User: My target is an aryl carrier domain-containing protein from Mycobacteriales, possibly just one domain of it: MTASQPDSLTVERIRADIAAALDCSVGDLTRQVVLLDCGLDSMRLVMLVEDWRAAGFDVDFFRLSELSTLGEWEDELASLQG

The starting design is a 67-residue minibinder: SRPSLPLGGKILFYEDEAEARRIVRENKKVPFLVILPLSDFESLSEERQERILRNVAEQMIERAARQ

How does it sit on the target?

Model: It uses its second strand and its second and third helices. Binder L36, P37, F41, I52 and V56 cover a nonpolar patch around target M43 and V46, while binder F32, V34 and M60 meet the aromatic pair of target F61 and F62. Binder Q59 hydrogen-bonds to the backbone of that F61. Salt bridges link binder R48, R51, E62, R63 and R66 to charged target residues. These structures, and every gain, loss or lack of change described here, are computational estimates rather than measurements.

User: What happens with F41V and E62D in the binder?

Model: The pair is predicted to be very harmful, and the mutant has no reliable placement on the target. F41 lay against target M43, and E62 paired with target R53. Both replacements are shorter and may fail to reach those partners. The starting design remains the current lead.

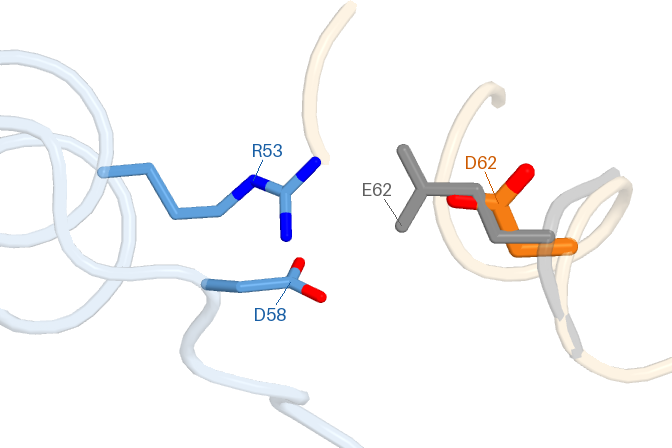
E62D beside target R53 and D58, with the old side chain in gray, the new one in orange and target residues in blue. In every panel, a dashed line is a polar contact in that particular model; some don't hold up in repeat predictions, and the text doesn't count them.

User: What about R48Q with R51I?

Model: This mutant is computed to be unfavorable, and its position is uncertain. Both arginines formed salt bridges with target E50, and R48 also reached target D51. Neutral replacements presumably leave that acidic patch without charge partners.

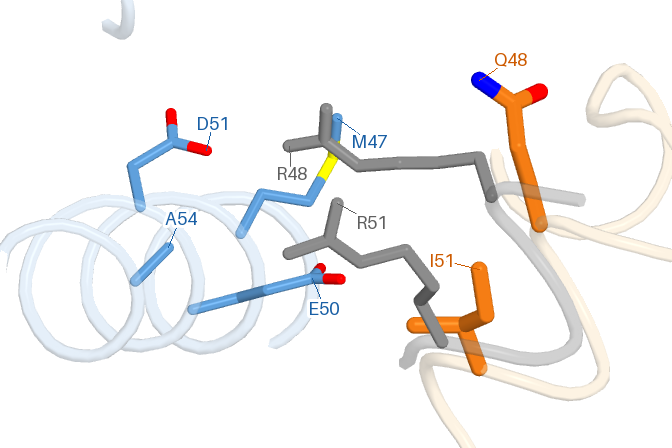
R48Q and R51I near target M47, E50, D51 and A54.

User: And F41Q with R48D?

Model: Together they are predicted to be strongly harmful, with no dependable binding geometry. Glutamine puts a polar group where a ring covered target M43, and aspartate would likely repel target E50 and D51, which arginine attracted.

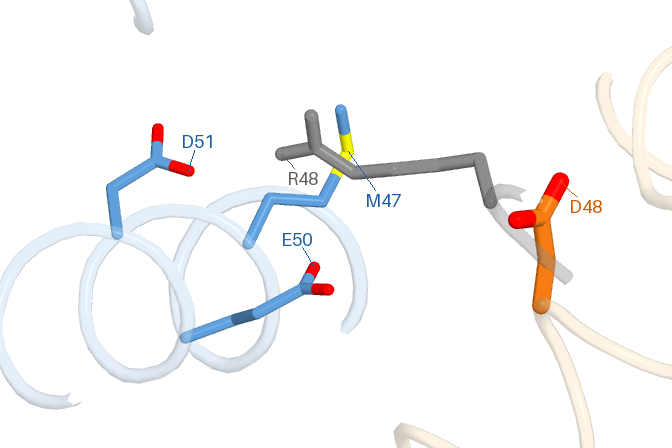
R48D, overlaid on the earlier design's pose, with target M47, E50 and D51.

User: How do D40E and L44I fare?

Model: They are predicted to be helpful, and this mutant becomes the current lead. Binder E40 still touches target M43 and sits near the like charge of target D41, but it adds a salt bridge to target R44, plausibly through its extra methylene. Binder I44 rests against target M43, which leucine only grazed. Either mutation could supply the gain.

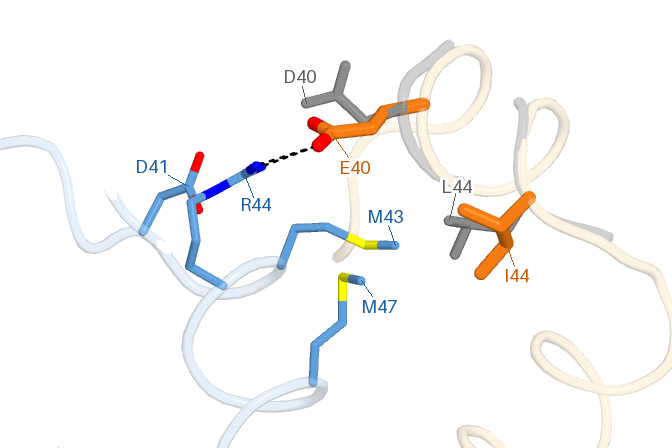
D40E and L44I with target D41, M43, R44 and M47.

User: What do V34K and E62P do?

Model: They are computed to be unfavorable. Binder K34 keeps valine's contacts with target F61 and F62 and adds target S65, but brings a charge to an aromatic surface. Proline gives up the salt bridge to target R53 and may strain the helix, although binder E58 takes up a pairing with that arginine.

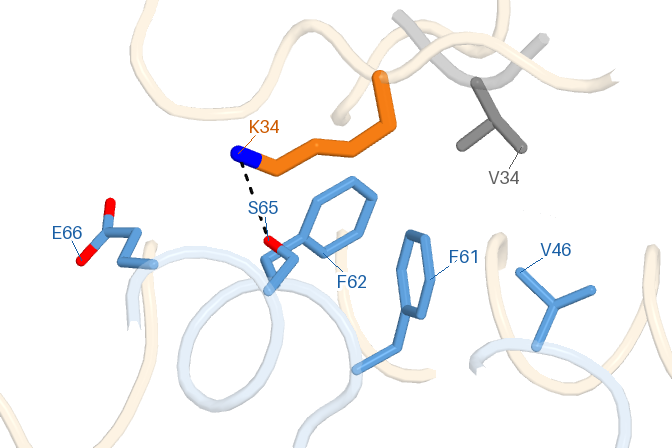
V34K among target V46, F61, F62, S65 and E66.

User: Suppose N55S, M60F and R63K go in together.

Model: That combination is computed to be favorable and is carried into the current lead. Binder S55 settles against target E50, which asparagine only brushed. Binder F60 meets target F62 as methionine did, now ring against ring. Binder K63 also touches target F62 but lacks arginine's salt bridges to target D60 and E66. Nearby, binder V56 gains contact with target V46 and F61. Better nonpolar packing may outweigh the lost bridges, though no single mutation can be credited.

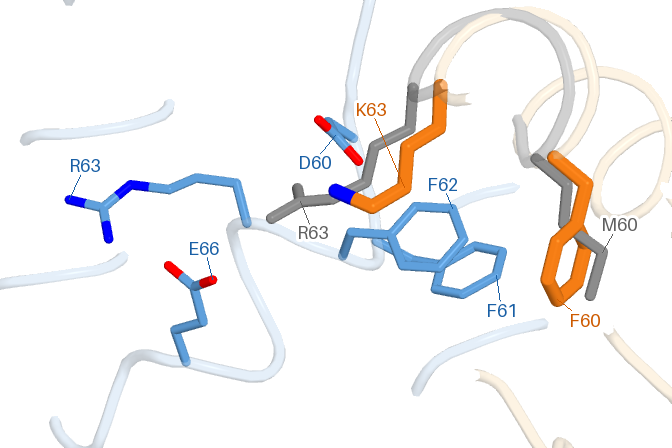
R63K and M60F with target D60, F61, F62 and E66.

User: What comes of F32D, E58F and R66Y?

Model: A large harmful effect is predicted. Binder D32 still touches target F62, but a carboxylate is probably a poor substitute for a ring there. F58 loses glutamate's salt bridge to target R53, and Y66 finds no lasting partner where arginine had grazed target D58.

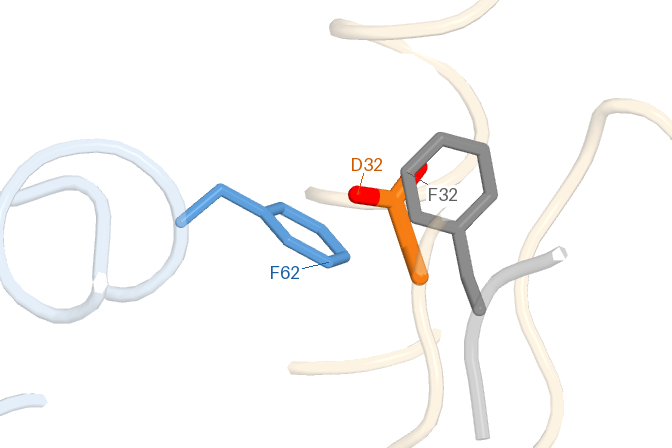
F32D next to target F62.

User: How about R51N and E62M?

Model: These are computed to be highly unfavorable, and the binder cannot be placed with confidence. Neither neutral side chain can reproduce the salt bridge it replaces, from R51 to target E50 or from E62 to target R53.

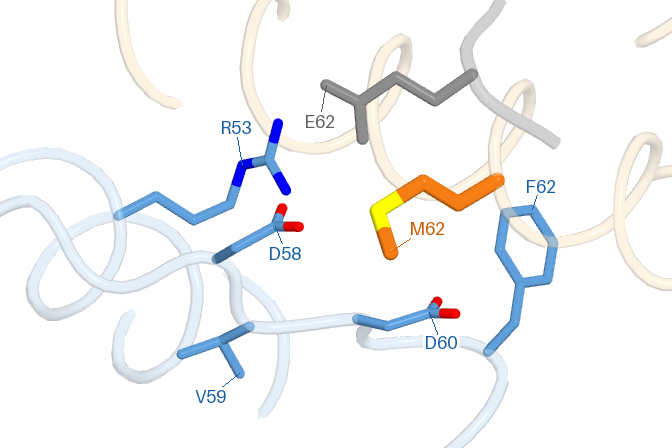
E62M, superimposed on the earlier design's pose, near target R53, D58, D60 and F62.

User: And E40R, R51Q and K63R?

Model: The mutant is predicted to be very harmful to binding, leaving the pose unresolved. Binder R40 would face target R44 with a like charge, and Q51 cannot keep the salt bridge to target E50. K63R restores the starting residue beside target F62, so it seems a less likely cause.

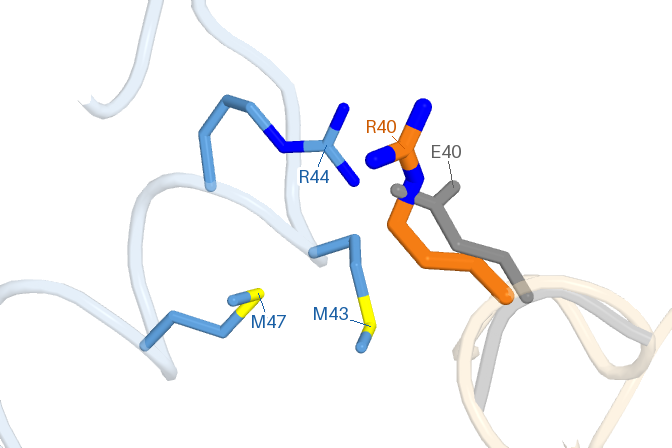
E40R, laid onto the earlier design's pose, with target M43, R44 and M47.

User: What is the result of E40Y, S55A and E62K?

Model: It is computed to be strongly unfavorable, without a trustworthy pose. Tyrosine removes the charge that paired with target R44, alanine trims the serine that met target E50, and lysine reverses the charge facing target R53. The charge changes are plausible culprits.

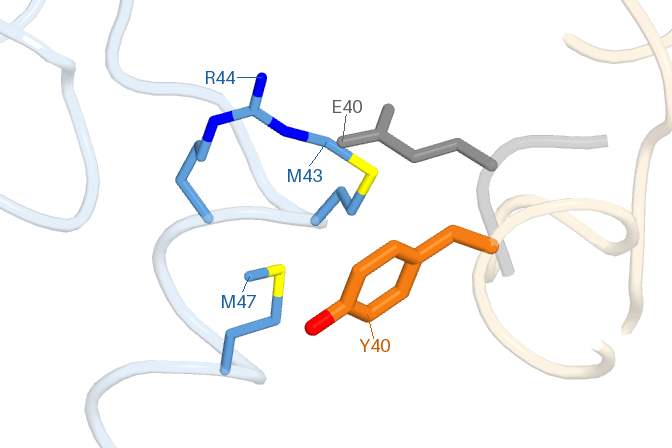
E40Y beside target M43, R44 and M47.

User: What about P37N, E40A and F60M?

Model: They are predicted to be harmless but bring no gain, so the current lead stays. Binder N37 loses proline's contact with target M43, A40 keeps that contact without the bridge to target R44, and M60 still meets target F62. Other contacts rearrange: binder V34 and Q59 gain target F62, while binder V56 and Q59 lose packing against target F61. Evidently the bridge to target R44 is dispensable in this combination.

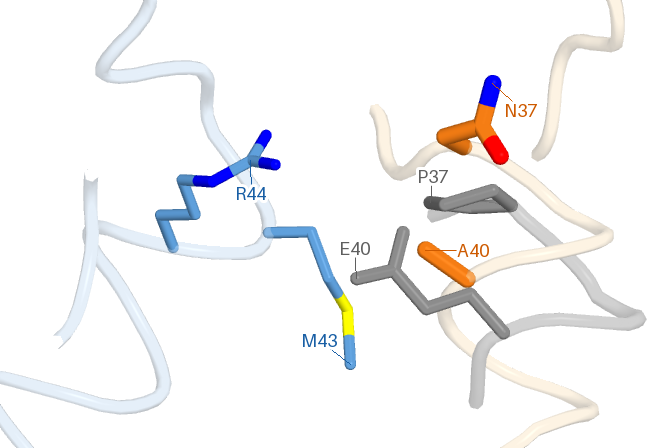
E40A and P37N with target M43 and R44.

User: How do V34I and I44L turn out?

Model: They are predicted to be very helpful, and both enter the current lead. Binder I34 lies against target F61 as valine did, with one more carbon to fill space. Position 44 returns to leucine, which now sits against target M43, whereas isoleucine in the preceding lead only skimmed it. A snugger fit at either site could explain the gain, and the preference at 44 may depend on its surroundings.

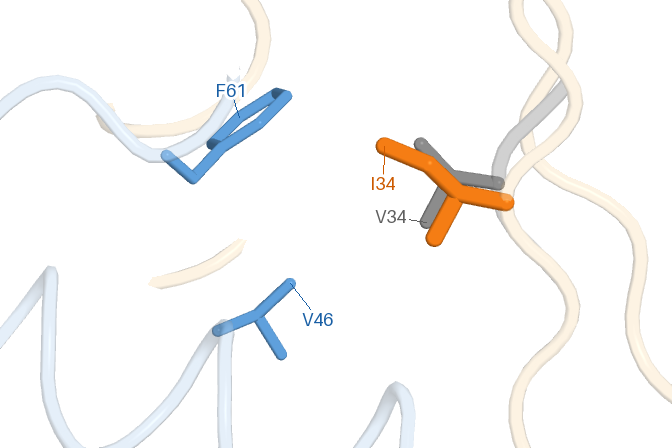
V34I near target V46 and F61.

User: What happens with E40Y and E58Q?

Model: This pair is computed to be very unfavorable, and no clear binding mode emerges. E40 touched target M43 and paired with target R44, while E58 only grazed target R53. Since alanine was tolerated at 40 in another combination, tyrosine's bulk may matter more than the lost charge, but E58Q could contribute.

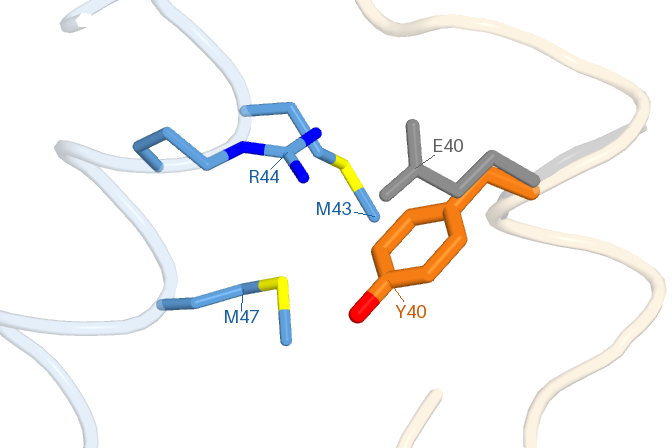
E40Y, overlaid on the earlier design's pose, with target M43, R44 and M47.

User: And F41Y, F60H and R66K?

Model: The three are predicted to be severely harmful, with the binder's placement in doubt. F41 covered target M43, and F60 met target F61 and F62, so more polar rings may suit these greasy sites poorly. Lysine keeps the charge of R66 but might not reproduce its bridge to target D60.

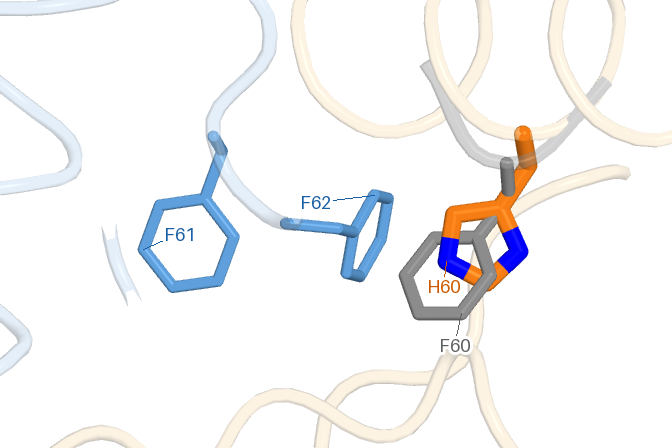
F60H beside target F61 and F62.

User: What do F32Y and L36D give?

Model: The outcome is computed to be strongly unfavorable, and the pose is unreliable. L36 nestled against target S42 and M43, where burying an aspartate would probably be costly. Tyrosine adds a hydroxyl to the ring that met target F62, with an effect that cannot be separated.

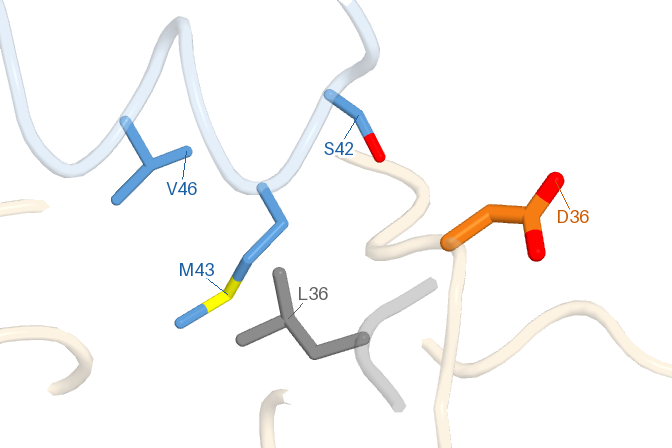
L36D with target S42, M43 and V46.

User: How about F41M, R48A and R66K?

Model: They are predicted to be very harmful, yielding no convincing complex. Alanine cannot form the bridges to target E50 and D51, a flexible methionine replaces the ring on target M43, and lysine alters the partner of target D60. The lost charge at 48 is a reasonable suspect, though not isolated.

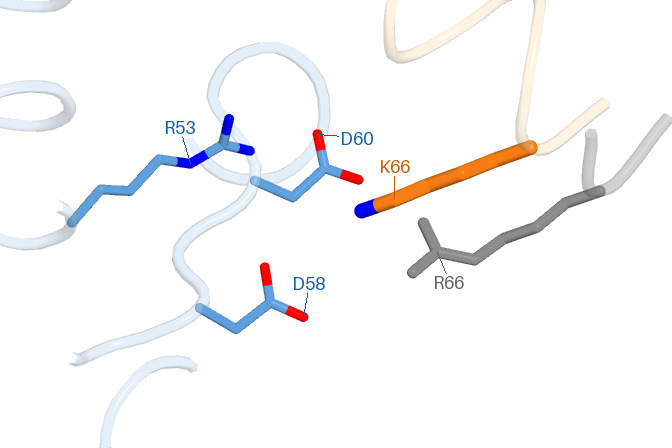
R66K near target R53, D58 and D60.

User: What follows from L33V with P37N?

Model: This mutant is computed to be unfavorable. Binder N37 again loses contact with target M43, and binder I52 comes away from target V46. Position 33 has no persistent target contact with either side chain. P37N was tolerated in different company, so the contacts do not fully explain the result.

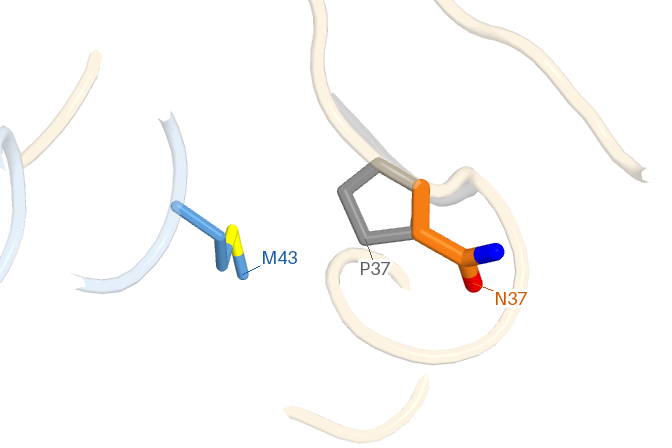
P37N next to target M43.

User: And I35V, I52L and E62T?

Model: Their combined effect is predicted to be highly harmful. Binder position 35 still just brushes target S42, and L52 keeps isoleucine's contact with target V46. The clearest change is that T62 loses the bridge to target R53. Threonine is also less suited to a helix, which may add to the cost.

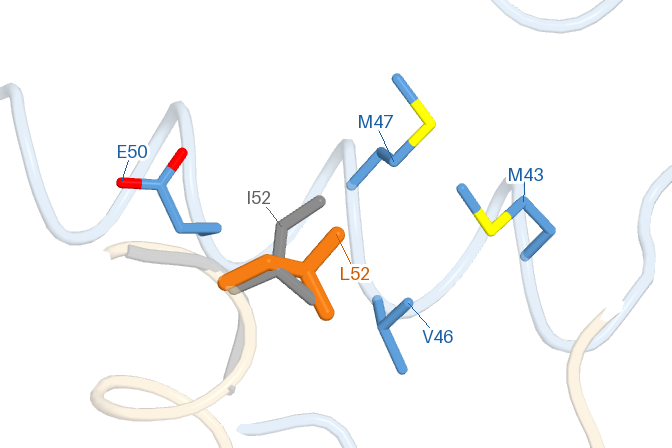
I52L among target M43, V46, M47 and E50.

User: What about S55I, V56I and E58P?

Model: They are computed to be very unfavorable. Binder I55 spreads from target E50 onto target V46, V49, R53 and F61, while I56 keeps target F61 but loses V46, and P58 drops a faint contact with target R53. The binder shifts, and its Q59 loses both its packing and its hydrogen bond to target F61. Crowding or a proline-distorted helix could be responsible, so extra contacts at one position need not mean a better fit.

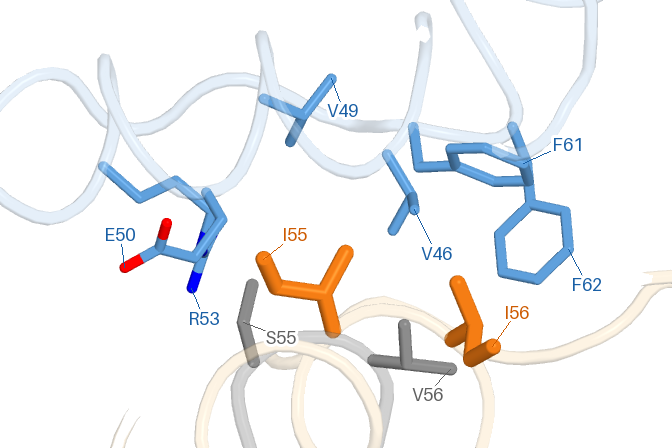
S55I and V56I with target V46, V49, E50, R53, F61 and F62.

User: Which design is best overall?

Model: The current lead, carrying V34I, D40E, N55S, M60F and R63K, with position 44 back at leucine. It is computed to be far more favorable than the start, and its interface is predicted with confidence.

Its sequence is: SRPSLPLGGKILFYEDEAEARRIVRENKKVPFLIILPLSEFESLSEERQERILRSVAEQFIEKAARQ

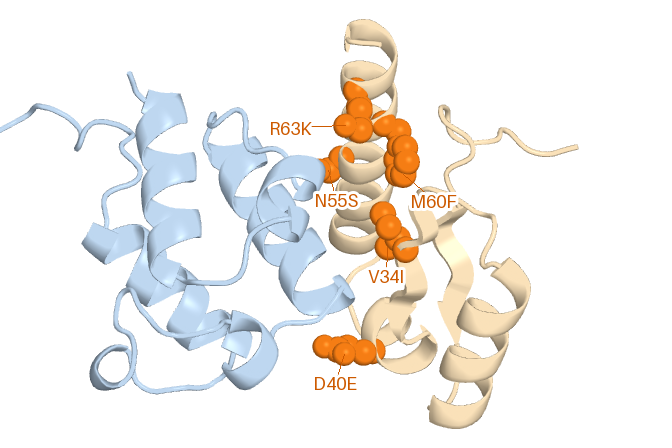
The whole final complex, with the target in pale blue, the binder in pale orange and side chains that differ from the start as orange spheres.

User: So what does this target want from a binder?

Model: The predictions favor closely fitted nonpolar side chains over two patches. Binder L36, P37, F41 and L44 surround target M43, with binder I52 and V56 on neighboring target V46. Binder F32, I34 and F60 cover target F61 and F62, joined by binder K63. Between the patches, the favored design has a small serine at 55 and a glutamine at 59 that hydrogen-bonds to the target backbone.

Around this core, the predictions favor complementary charges: binder R48 and R51 at the acidic patch of target E50 and D51, binder E62 at target R53, and binder R66 at target D60. Binder E40 suits target R44, though alanine is tolerated in one combination.

They argue against charged or more polar groups at binder positions 32, 34, 36, 41 and 60, tyrosine or arginine at 40, proline in the third helix, and replacing R48, R51 or E62. Because every mutant combines mutations, each of these preferences is an inference about what improves predicted binding.